Target, a bacterial ferrous iron transporter FeoA-like domain-containing protein: MPLTFAKPGHTGVIQRILGKDEARRHLESLGFVVGAAVSVVAERGGNLILQIRDSRVALDRATASRILIS

Starting nanobody, numbered sequentially along the chain: QLQLVETGGGLVKPGGSLRLSCVVSGFTFGDYLSAWVRQAPGKELEWVSSIESEDGDAYYEDSVKGRFTISTDNAKNTLYLQMSSLKPEDTAVYYCARFVFYDDGGAEEHWGQGTQVTVSS

A model of the two together, with the target as the first chain:
């Protein structure tokens, strides 16, 4: 499931990060890696507010749609 | 300009089957994910299934696993959803979508107009 379809309060485990480039490496540097748990905290102004490990990260919908969760 | 057109919706009895088609016109450069998303009356959009362009790996929402199959025909640039063992709870407008991912970190969403599926006695 693309992360953009998860509702606030949903927690998923990252299965795949789509793309082969700098955007993928950037997400990995923020802690978005296969096997990591991610929670949707809120949706604000076209952005998703996410909990990843002990950090909160804002991603735009385009970037978040690269992340497939279970 | 990418255009997606869904067909194959209709009225079917519980336990029946339908195949939805989504014909895509235009070229897609880069990696993409094809998806089916539905909206039941009075409800929010619900992701149903996705398939990756490169590997053909398919993913399903839990309530449709074992009943629905997503597939592609690349020669016809067409996405399919084979639905079987249909239930009244599957009644919705079904949209096809394509999520395109570019090497520079850009992305695009493309949506069809939707096709109505009604499962009723």
């Amino acid at each position: 499931m693309p992360l953009t379809f998860a509702k606030p309060g949903h927690t998923g485990v990252i299965q795949r990060i789509l793309g082969k480039d700098e955007a993928r490496r950037h997400l990995e540097s923020l802690g978005f890696v296969v096997g990591a748990a991610v929670s949707v905290v809120a949706e604000r102004g076209g952005n998703l507010i996410l909990q990843i490990r002990d950090s909160r990260v804002a991603l735009d919908r385009a970037t978040a749609s690269r992340i497939l969760i279970s | 300009q990418l255009q997606l057109v869904e067909t194959g919706g209709g009225l079917v009895k519980p336990g029946g089957s339908l195949r939805l088609s989504c014909v895509v016109s235009g070229f897609t450069f880069g990696d993409y994910l094809s998806a089916w998303v539905r909206q039941a009356p009075g409800k929010e959009l619900e992701w149903v299934s996705s398939i990756e362009s490169e590997d053909g790996d398919a993913y399903y929402e839990d309530s449709v696993k074992g009943r629905f199959t997503i597939s592609t025909d690349n020669a016809k640039n067409t996405l399919y959803l084979q639905m079987s063992s249909l239930k009244p709870e599957d009644t919705a407008v079904y949209y096809c979508a394509r999520f395109v991912f570019y090497d520079d970190g850009g992305a695009e969403e493309h949506w069809g107009q939707g096709t109505q599926v009604t499962v009723s006695s």

All structures and binding effects described here are computed rather than measured.

Q: In the binder, Phe29 of CDR1 has no stable target contact, while Glu52 of CDR2 forms a salt bridge with target Arg16 and rests against Leu18. Is F29S/E52L likely to gain or lose affinity?

A: Likely to gain, so this design becomes the parent, the basis for further replacements. Leu52 lies against target Arg16, Leu18 and Leu68. Binder Glu54 now pairs with Arg16, and Gly106 gains a backbone hydrogen bond to target Arg66. Leucine probably suits this largely nonpolar patch, though F29S may contribute.

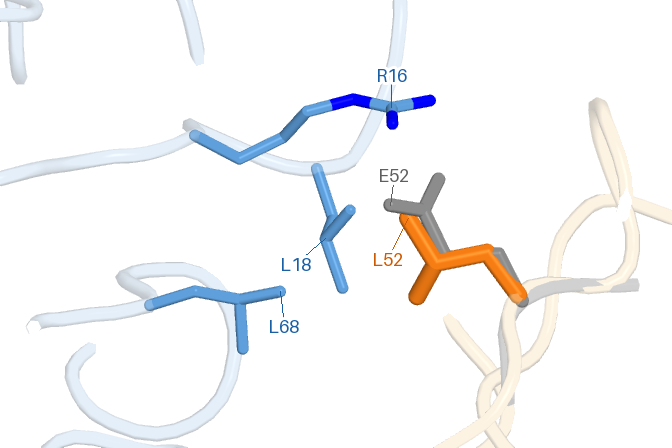
E52L beside target Arg16, Leu18 and Leu68, with the old side chain gray, the new one orange and target residues blue. Only one of the repeated predictions is pictured each time, with dashes for its possible hydrogen bonds; the text goes by what most predictions agree on, which may be fewer bonds.

Q: Binder Leu52 covers that patch, and Gly105 in CDR3 grazes target Ala23 and Arg66. Would you expect L52D/G105T to weaken or strengthen the binder's grip?

A: It is predicted to weaken it, and the parent stays. Asp52 hardly reaches target Arg16 and Leu18, Thr105 only brushes target Thr63, and binder Glu54 loses its bridge to Arg16. Uncovering the nonpolar patch is a plausible cost, but the threonine could also hurt.

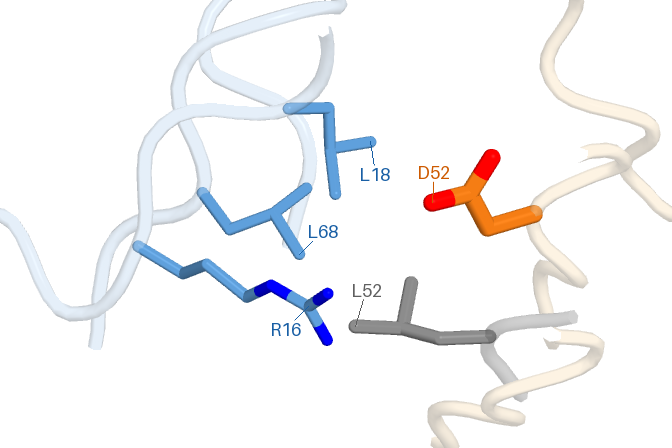
L52D beside target Arg16, Leu18 and Leu68.

Q: Ala107 in CDR3 sits against Ala62 on a target helix. Is A107M a gain, a loss or neutral for predicted binding?

A: A predicted gain, and Met107 is carried forward. It meets the same Ala62, while binder Phe99 and Glu109 lose packing against target Ser65 and Arg61, respectively. The contacts offer no clear explanation, though a longer nonpolar side chain may cover the helix better.

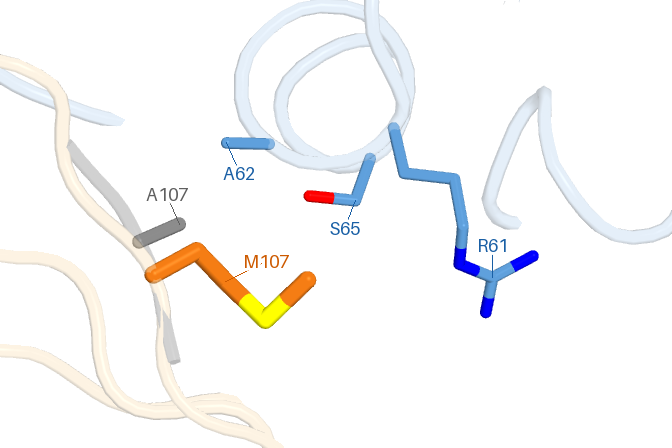
A107M beside target Arg61, Ala62 and Ser65.

Q: Tyr59 in CDR2 leans on Leu68 in a target strand. Is Y59N likely to gain or lose affinity?

A: Likely to lose. Asn59 makes no lasting contact, and binder Leu33 also leaves Leu68. A small polar side chain probably cannot shield that leucine as the ring does, and the parent keeps its tyrosine.

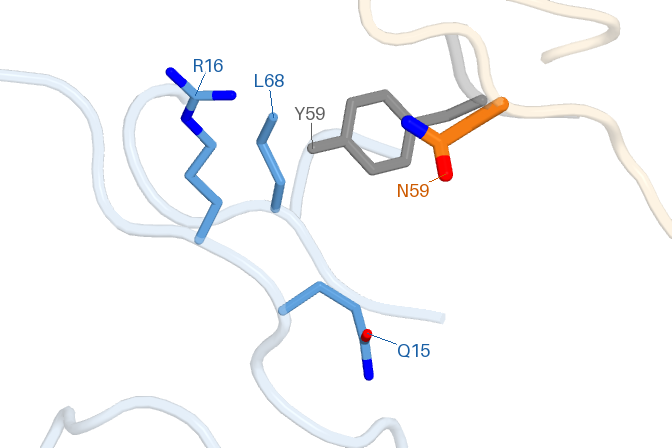
Y59N beside target Gln15, Arg16 and Leu68.

Q: Asp31 in CDR1 has no stable partner. In CDR3, Phe101 contacts target Leu18, Ser65 and Arg66, and Met107 contacts Ala62. Does D31V/F101Y/M107E weaken or strengthen the modelled grip?

A: It greatly weakens the modelled grip and is set aside. Val31 skims target Leu18 and Gly19, while Tyr101 keeps the ring contacts and hydrogen bonds to the Ser65 backbone. Glu107 stays against Ala62, but binder Glu109 loses its salt bridge to target Arg61. A charge beside the nonpolar alanine may be costly, although no replacement is isolated.

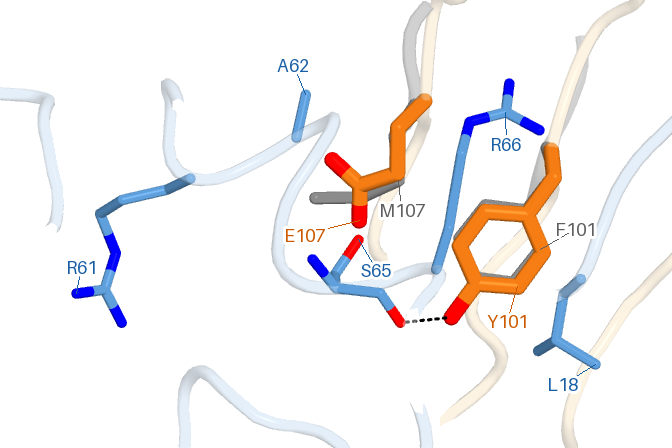
F101Y/M107E beside target Leu18, Arg61, Ala62, Ser65 and Arg66.

Q: Leu33 in CDR1 touches target Pro2 and Leu68, while Glu54 and Asp55 in CDR2 both pair with target Arg16. Would you label L33W/E54D/D55E a gain, a loss or neutral?

A: Neutral by prediction, so the parent stands. Trp33 reaches target Pro2, Phe5 and Leu18 and hydrogen bonds to the Ser65 backbone. Asp54 keeps its salt bridge, but Glu55 disengages, and binder Phe99 trades target Phe5 for Ser65. Gains and losses may cancel.

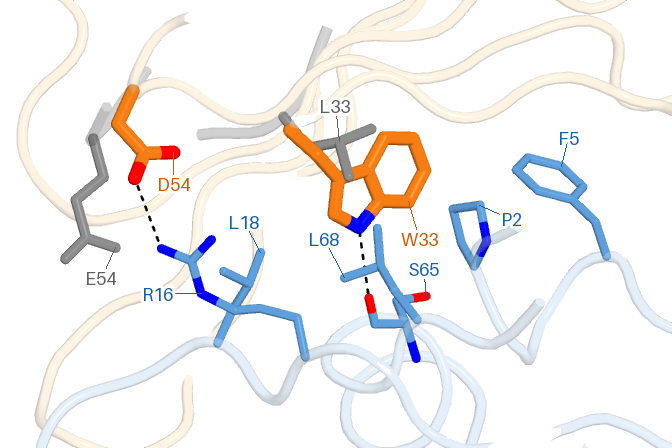
L33W/E54D beside target Pro2, Phe5, Arg16, Leu18, Ser65 and Leu68.

Q: The ring of binder Phe101 spans target Leu18, Ser65 and Arg66. Is F101L likely to gain or lose affinity?

A: Likely neither; affinity probably holds, and the parent is unchanged. Leu101 keeps Leu18 and Arg66 but gives up Ser65, while binder Gly105 gains a backbone hydrogen bond to Arg66. Nonpolar bulk seems to matter more here than aromaticity.

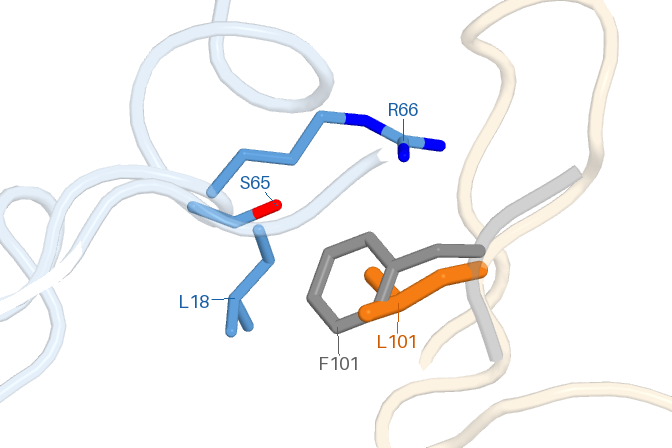
F101L beside target Leu18, Ser65 and Arg66.

Q: Binder Leu52 meets target Arg16, Leu18 and Leu68, and binder Phe101 meets Leu18, Ser65 and Arg66. Should L52V/F101Y weaken or strengthen the grip?

A: Neither; the predicted grip is essentially unchanged, and the parent stays. The shorter Val52 loses Leu68, Tyr101 bonds to the Ser65 backbone, and binder Glu109 loses its bridge to target Arg61. The new hydrogen bond may offset these losses.

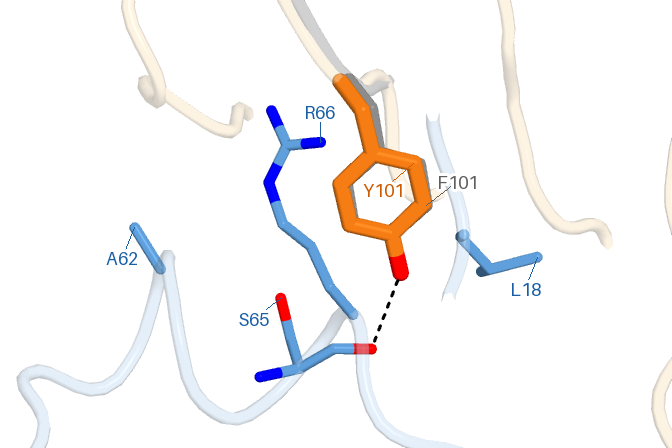
F101Y beside target Leu18, Ala62, Ser65 and Arg66.

Q: Gly105 in CDR3 has only glancing contact with target Ala62 and Arg66. Is G105V a gain, a loss or neutral?

A: A computed loss, so glycine remains. Val105 grazes the same residues, leaving the result unexplained by contacts. A side chain that branches next to the backbone may restrict the shape of this loop.

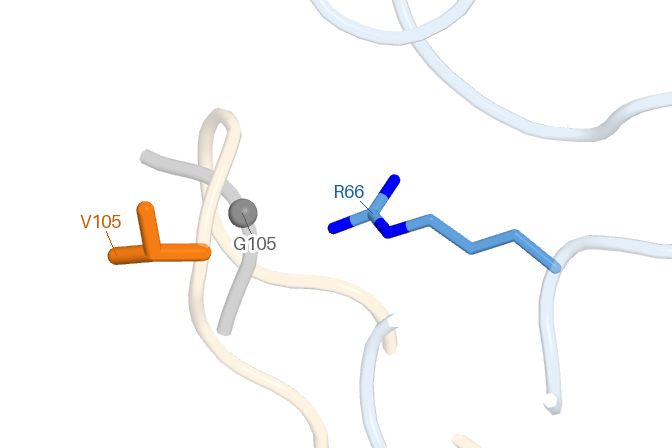
G105V beside target Arg66.

Q: In CDR2, Leu52 covers target Arg16, Leu18 and Leu68, Asp57 pairs with Arg16, and Tyr59 rests on Leu68. Is L52M/D57Y/Y59T likely to gain or lose affinity?

A: Likely to lose a great deal, and the design is dropped. Met52 keeps leucine's partners, Tyr57 lies against Arg16 without a charge pair, and Thr59 leaves Leu68 and merely brushes target Met1. Binder Glu54 also loses its Arg16 bridge. Removing the ring at 59, already costly alone, probably compounds the lost charge pairing.

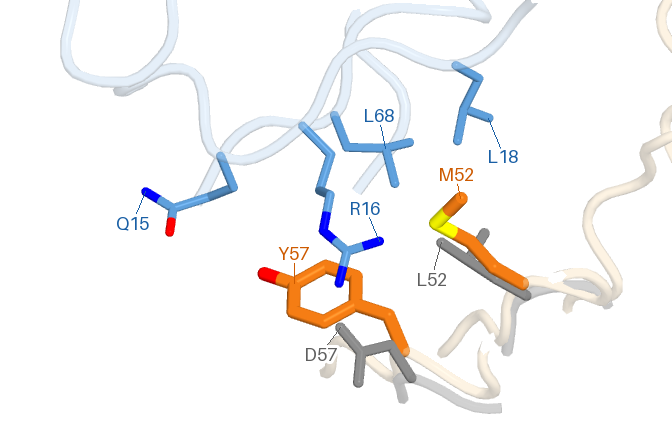
L52M/D57Y beside target Gln15, Arg16, Leu18 and Leu68.

Q: Asp55 in CDR2 forms a salt bridge with target Arg16. Would you expect D55Q to weaken or strengthen the grip?

A: It is predicted to weaken it sharply, so Asp55 stays. The uncharged Gln55 finds no stable partner, binder Glu54 also loses its Arg16 bridge, and binder Leu33 and Leu52 slip from target Pro2 and Leu68, respectively. Asp55 may anchor the loop. The earlier design containing D55E perhaps escapes this cost because it retains a bridge from position 54 and adds tryptophan contacts.

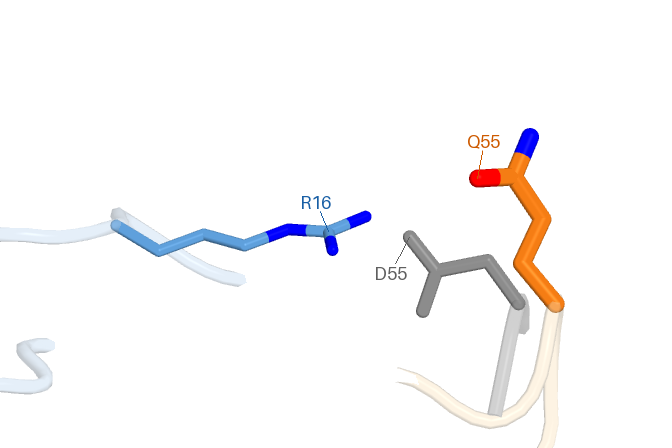
D55Q beside target Arg16.

Q: Phe99 in CDR3 touches target Phe5. Binder Leu52 contacts target Arg16, Leu18 and Leu68, and binder Phe101 contacts Leu18, Ser65 and Arg66. Would you label L52V/F99I/F101Y a gain, a loss or neutral?

A: A predicted gain, and all three replacements enter the parent. Ile99 reaches target Pro2, Phe5 and Ser65, Val52 keeps only Arg16, and Tyr101 bonds to the Ser65 backbone. The backbone of binder Gly105 also bonds to Arg66. Since L52V/F101Y alone is neutral, F99I makes the difference in this background, perhaps because branched isoleucine fits between these target residues better than a flat ring.

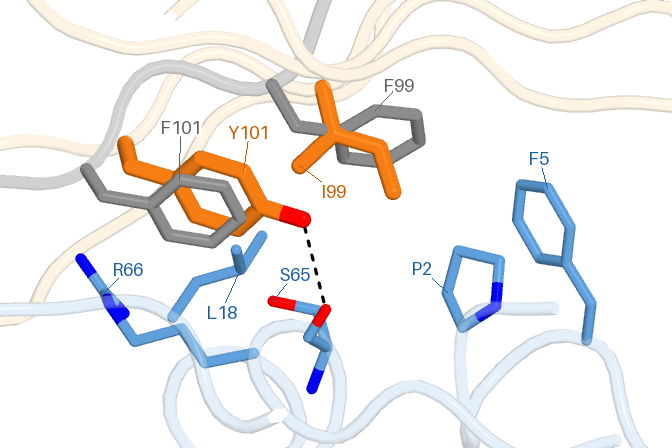
F99I/F101Y beside target Pro2, Phe5, Leu18, Ser65 and Arg66.

Q: Asp57 in CDR2 pairs with target Arg16, and the backbone of Gly106 in CDR3 hydrogen bonds to target Arg66. Is D57A/G106T likely to gain or lose affinity?

A: Likely neither, and the parent is retained. Ala57 scarcely reaches Arg16, Thr106 only skims target Ala62 and Arg66, and binder Val52 leaves Arg16. Other binder residues still engage both arginines, which may make the lost bonds dispensable.

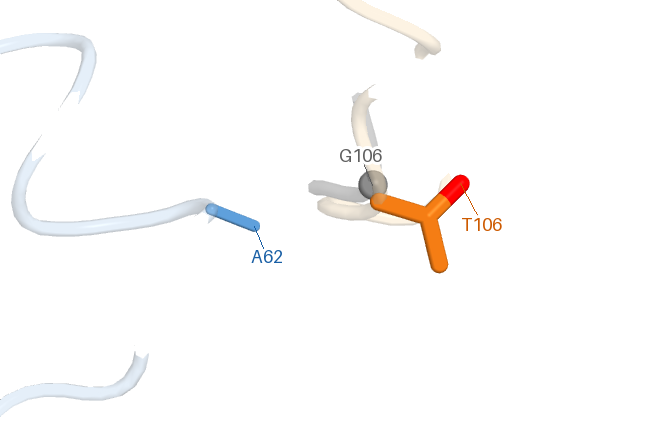
G106T beside target Ala62.

Q: Leu33 in CDR1 lies against target Pro2 and Leu68, and Glu109 in CDR3 pairs with target Arg61. Does L33F/E109I weaken or strengthen the modelled grip?

A: It weakens the modelled grip severely, and neither replacement is kept. Phe33 trades Leu68 for target Leu18, and Ile109 has no lasting contact. Binder Ile99 loses target Pro2 and Phe5, and binder Tyr102 loses its backbone bond to Arg66. The missing salt bridge, crowding of Ile99 by the new ring, or both could be responsible.

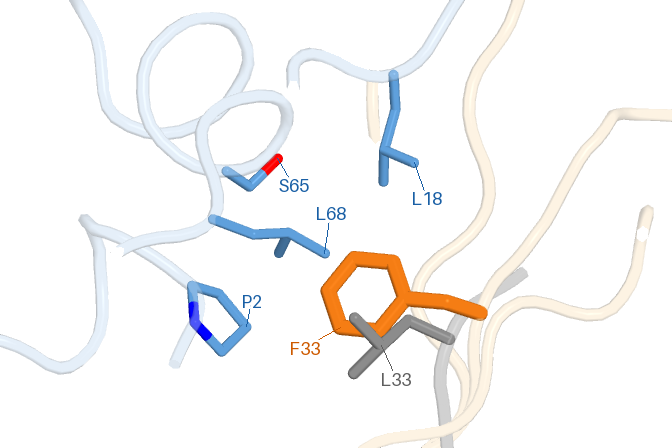
L33F beside target Pro2, Leu18, Ser65 and Leu68.

Q: Binder Asp57 is among the CDR2 acids paired with target Arg16. Is D57A on its own a gain, a loss or neutral?

A: Neutral by prediction, and the parent keeps Asp57. Alanine again just grazes Arg16, and binder Val52 loses touch with it. Compare D55Q: salt bridges to the same arginine can apparently differ widely in value.

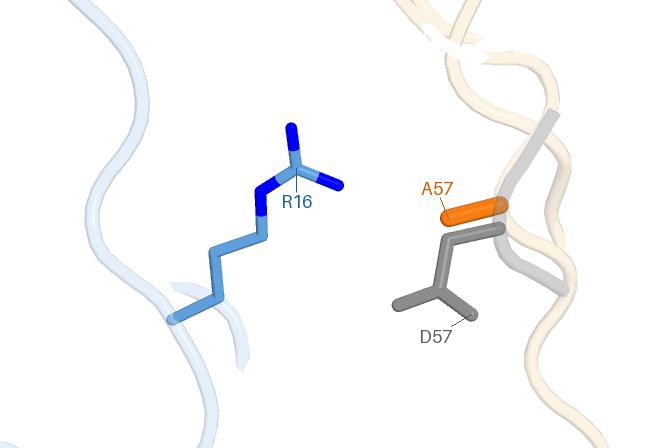
D57A beside target Arg16.

Q: Binder Glu54 pairs with target Arg16, and Tyr59 rests on target Leu68. Binder Tyr101 touches target Leu18, Ser65 and Arg66 and bonds to the Ser65 backbone. Is E54D/Y59E/Y101H likely to gain or lose affinity?

A: Likely to lose, so the parent stands. Asp54 keeps the bridge, Glu59 leaves Leu68 to bond with the backbone of target Met1, and His101 bonds to Ser65 but loses Leu18. Binder Gly105 and Gly106 lose their bonds to Arg66. The new polar contacts probably fail to repay the lost cover over both leucines.

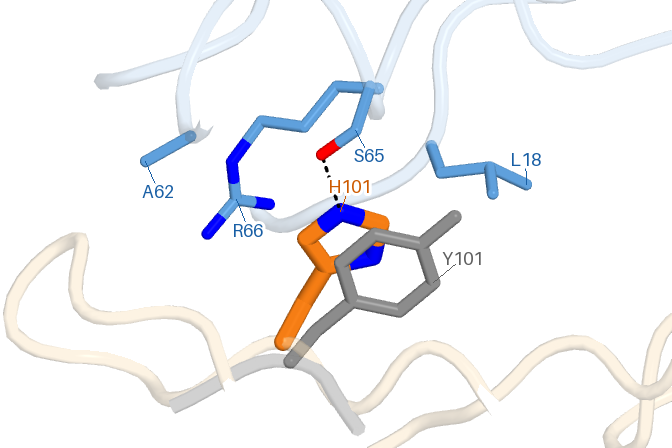
Y101H beside target Leu18, Ala62, Ser65 and Arg66.

Q: Binder Leu33 contacts target Pro2 and Leu68. In CDR2, Ser50 lightly touches Pro2 and Asp55 pairs with target Arg16. Should L33Y/S50R/D55E weaken or strengthen the grip?

A: It is predicted to weaken it drastically and is discarded. The binder cannot be placed reliably on the target, so there are no new contacts to interpret. Two larger side chains near Pro2 might overcrowd the interface, and changing Asp55 may add to the cost.

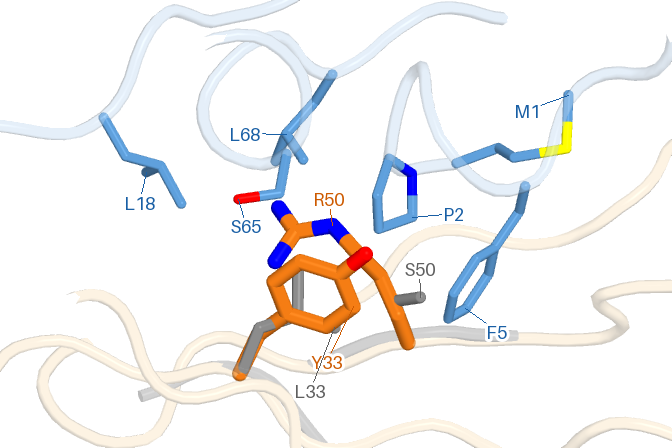
L33Y/S50R laid onto the parent's pose, beside target Met1, Pro2, Phe5, Leu18, Ser65 and Leu68.

Q: Gly105 in CDR3 hydrogen bonds through its backbone to target Arg66. Would you label G105D a gain, a loss or neutral?

A: Neutral in the computation, and glycine stays. Asp105 preserves the backbone bond but adds no salt bridge. The loop may accept aspartate more readily than valine, although those designs have different parents.

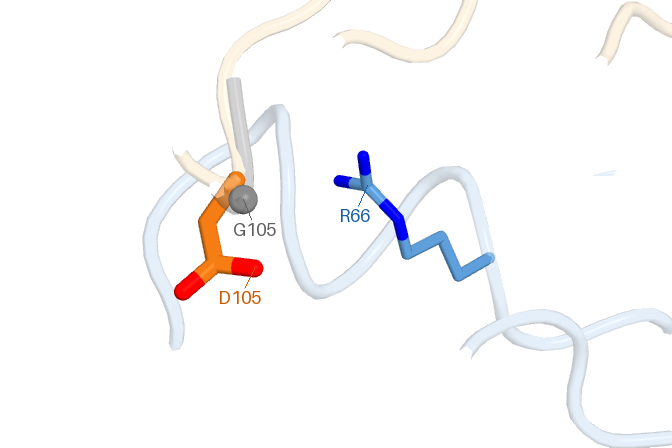
G105D beside target Arg66.

Q: Ala35 in CDR1 brushes target Phe5, while binder Tyr101 lies against target Leu18, Ser65 and Arg66 and bonds to the Ser65 backbone. Is A35G/Y101F likely to gain or lose affinity?

A: Likely to lose heavily, leaving the parent in place. Gly35 makes no stable contact, and Phe101 keeps the ring contacts without the hydrogen bond. Binder Leu33 and Ile99 both lose target Pro2. Because earlier parents accommodate Phe101, glycine may be loosening the surface facing Pro2 and Phe5, but the two effects are not separated.

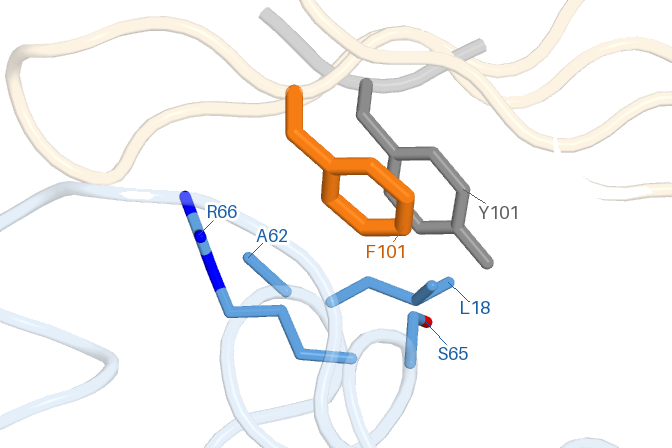
Y101F beside target Leu18, Ala62, Ser65 and Arg66.

The best design overall carries F29S/E52V/F99I/F101Y/A107M and is predicted to bind far better than the starting nanobody, with a confidently modelled interface.

Its sequence is: QLQLVETGGGLVKPGGSLRLSCVVSGFTSGDYLSAWVRQAPGKELEWVSSIVSEDGDAYYEDSVKGRFTISTDNAKNTLYLQMSSLKPEDTAVYYCARIVYYDDGGMEEHWGQGTQVTVSS

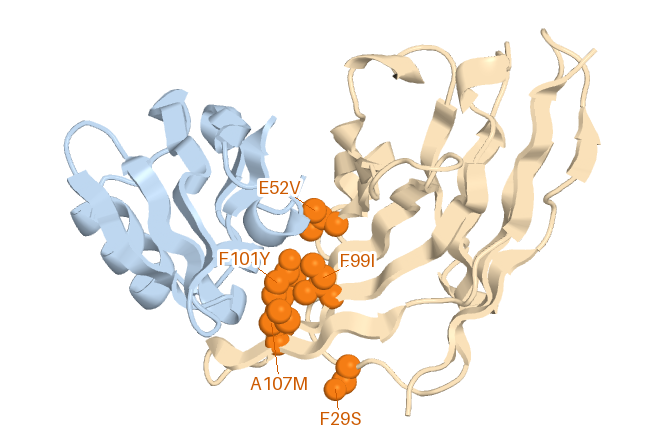
The final complex, with the target pale blue, the binder pale orange and side chains that differ from the start as orange spheres.

The predictions favor a binder that covers this target's nonpolar surface and offers acids to its arginines. Around target Met1, Pro2 and Phe5, they favor isoleucine at binder position 99, alongside Leu33 and framework Val37, Trp47 and Trp111. Target Leu68 is best served by the ring of binder Tyr59, and Ala62 by methionine at 107. Leucine or valine appears to suit position 52. Position 101 accepts tyrosine, phenylalanine or leucine against target Leu18, with tyrosine adding a bond to the Ser65 backbone.

Among polar contacts, the predictions favor keeping binder Asp55 on target Arg16, supported by an acid at 54, while Asp57 is dispensable. The best design also pairs binder Glu109 with target Arg61 and holds target Arg66 through the CDR3 backbone at 102, 105 and 106. The predictions disfavor glutamine at 55, losing the ring at 59 and valine at 105. Less certainly, since these replacements come in combinations, they also warn against acids at 52 or 107, glycine at 35, arginine at 50 and removing the charge at 109.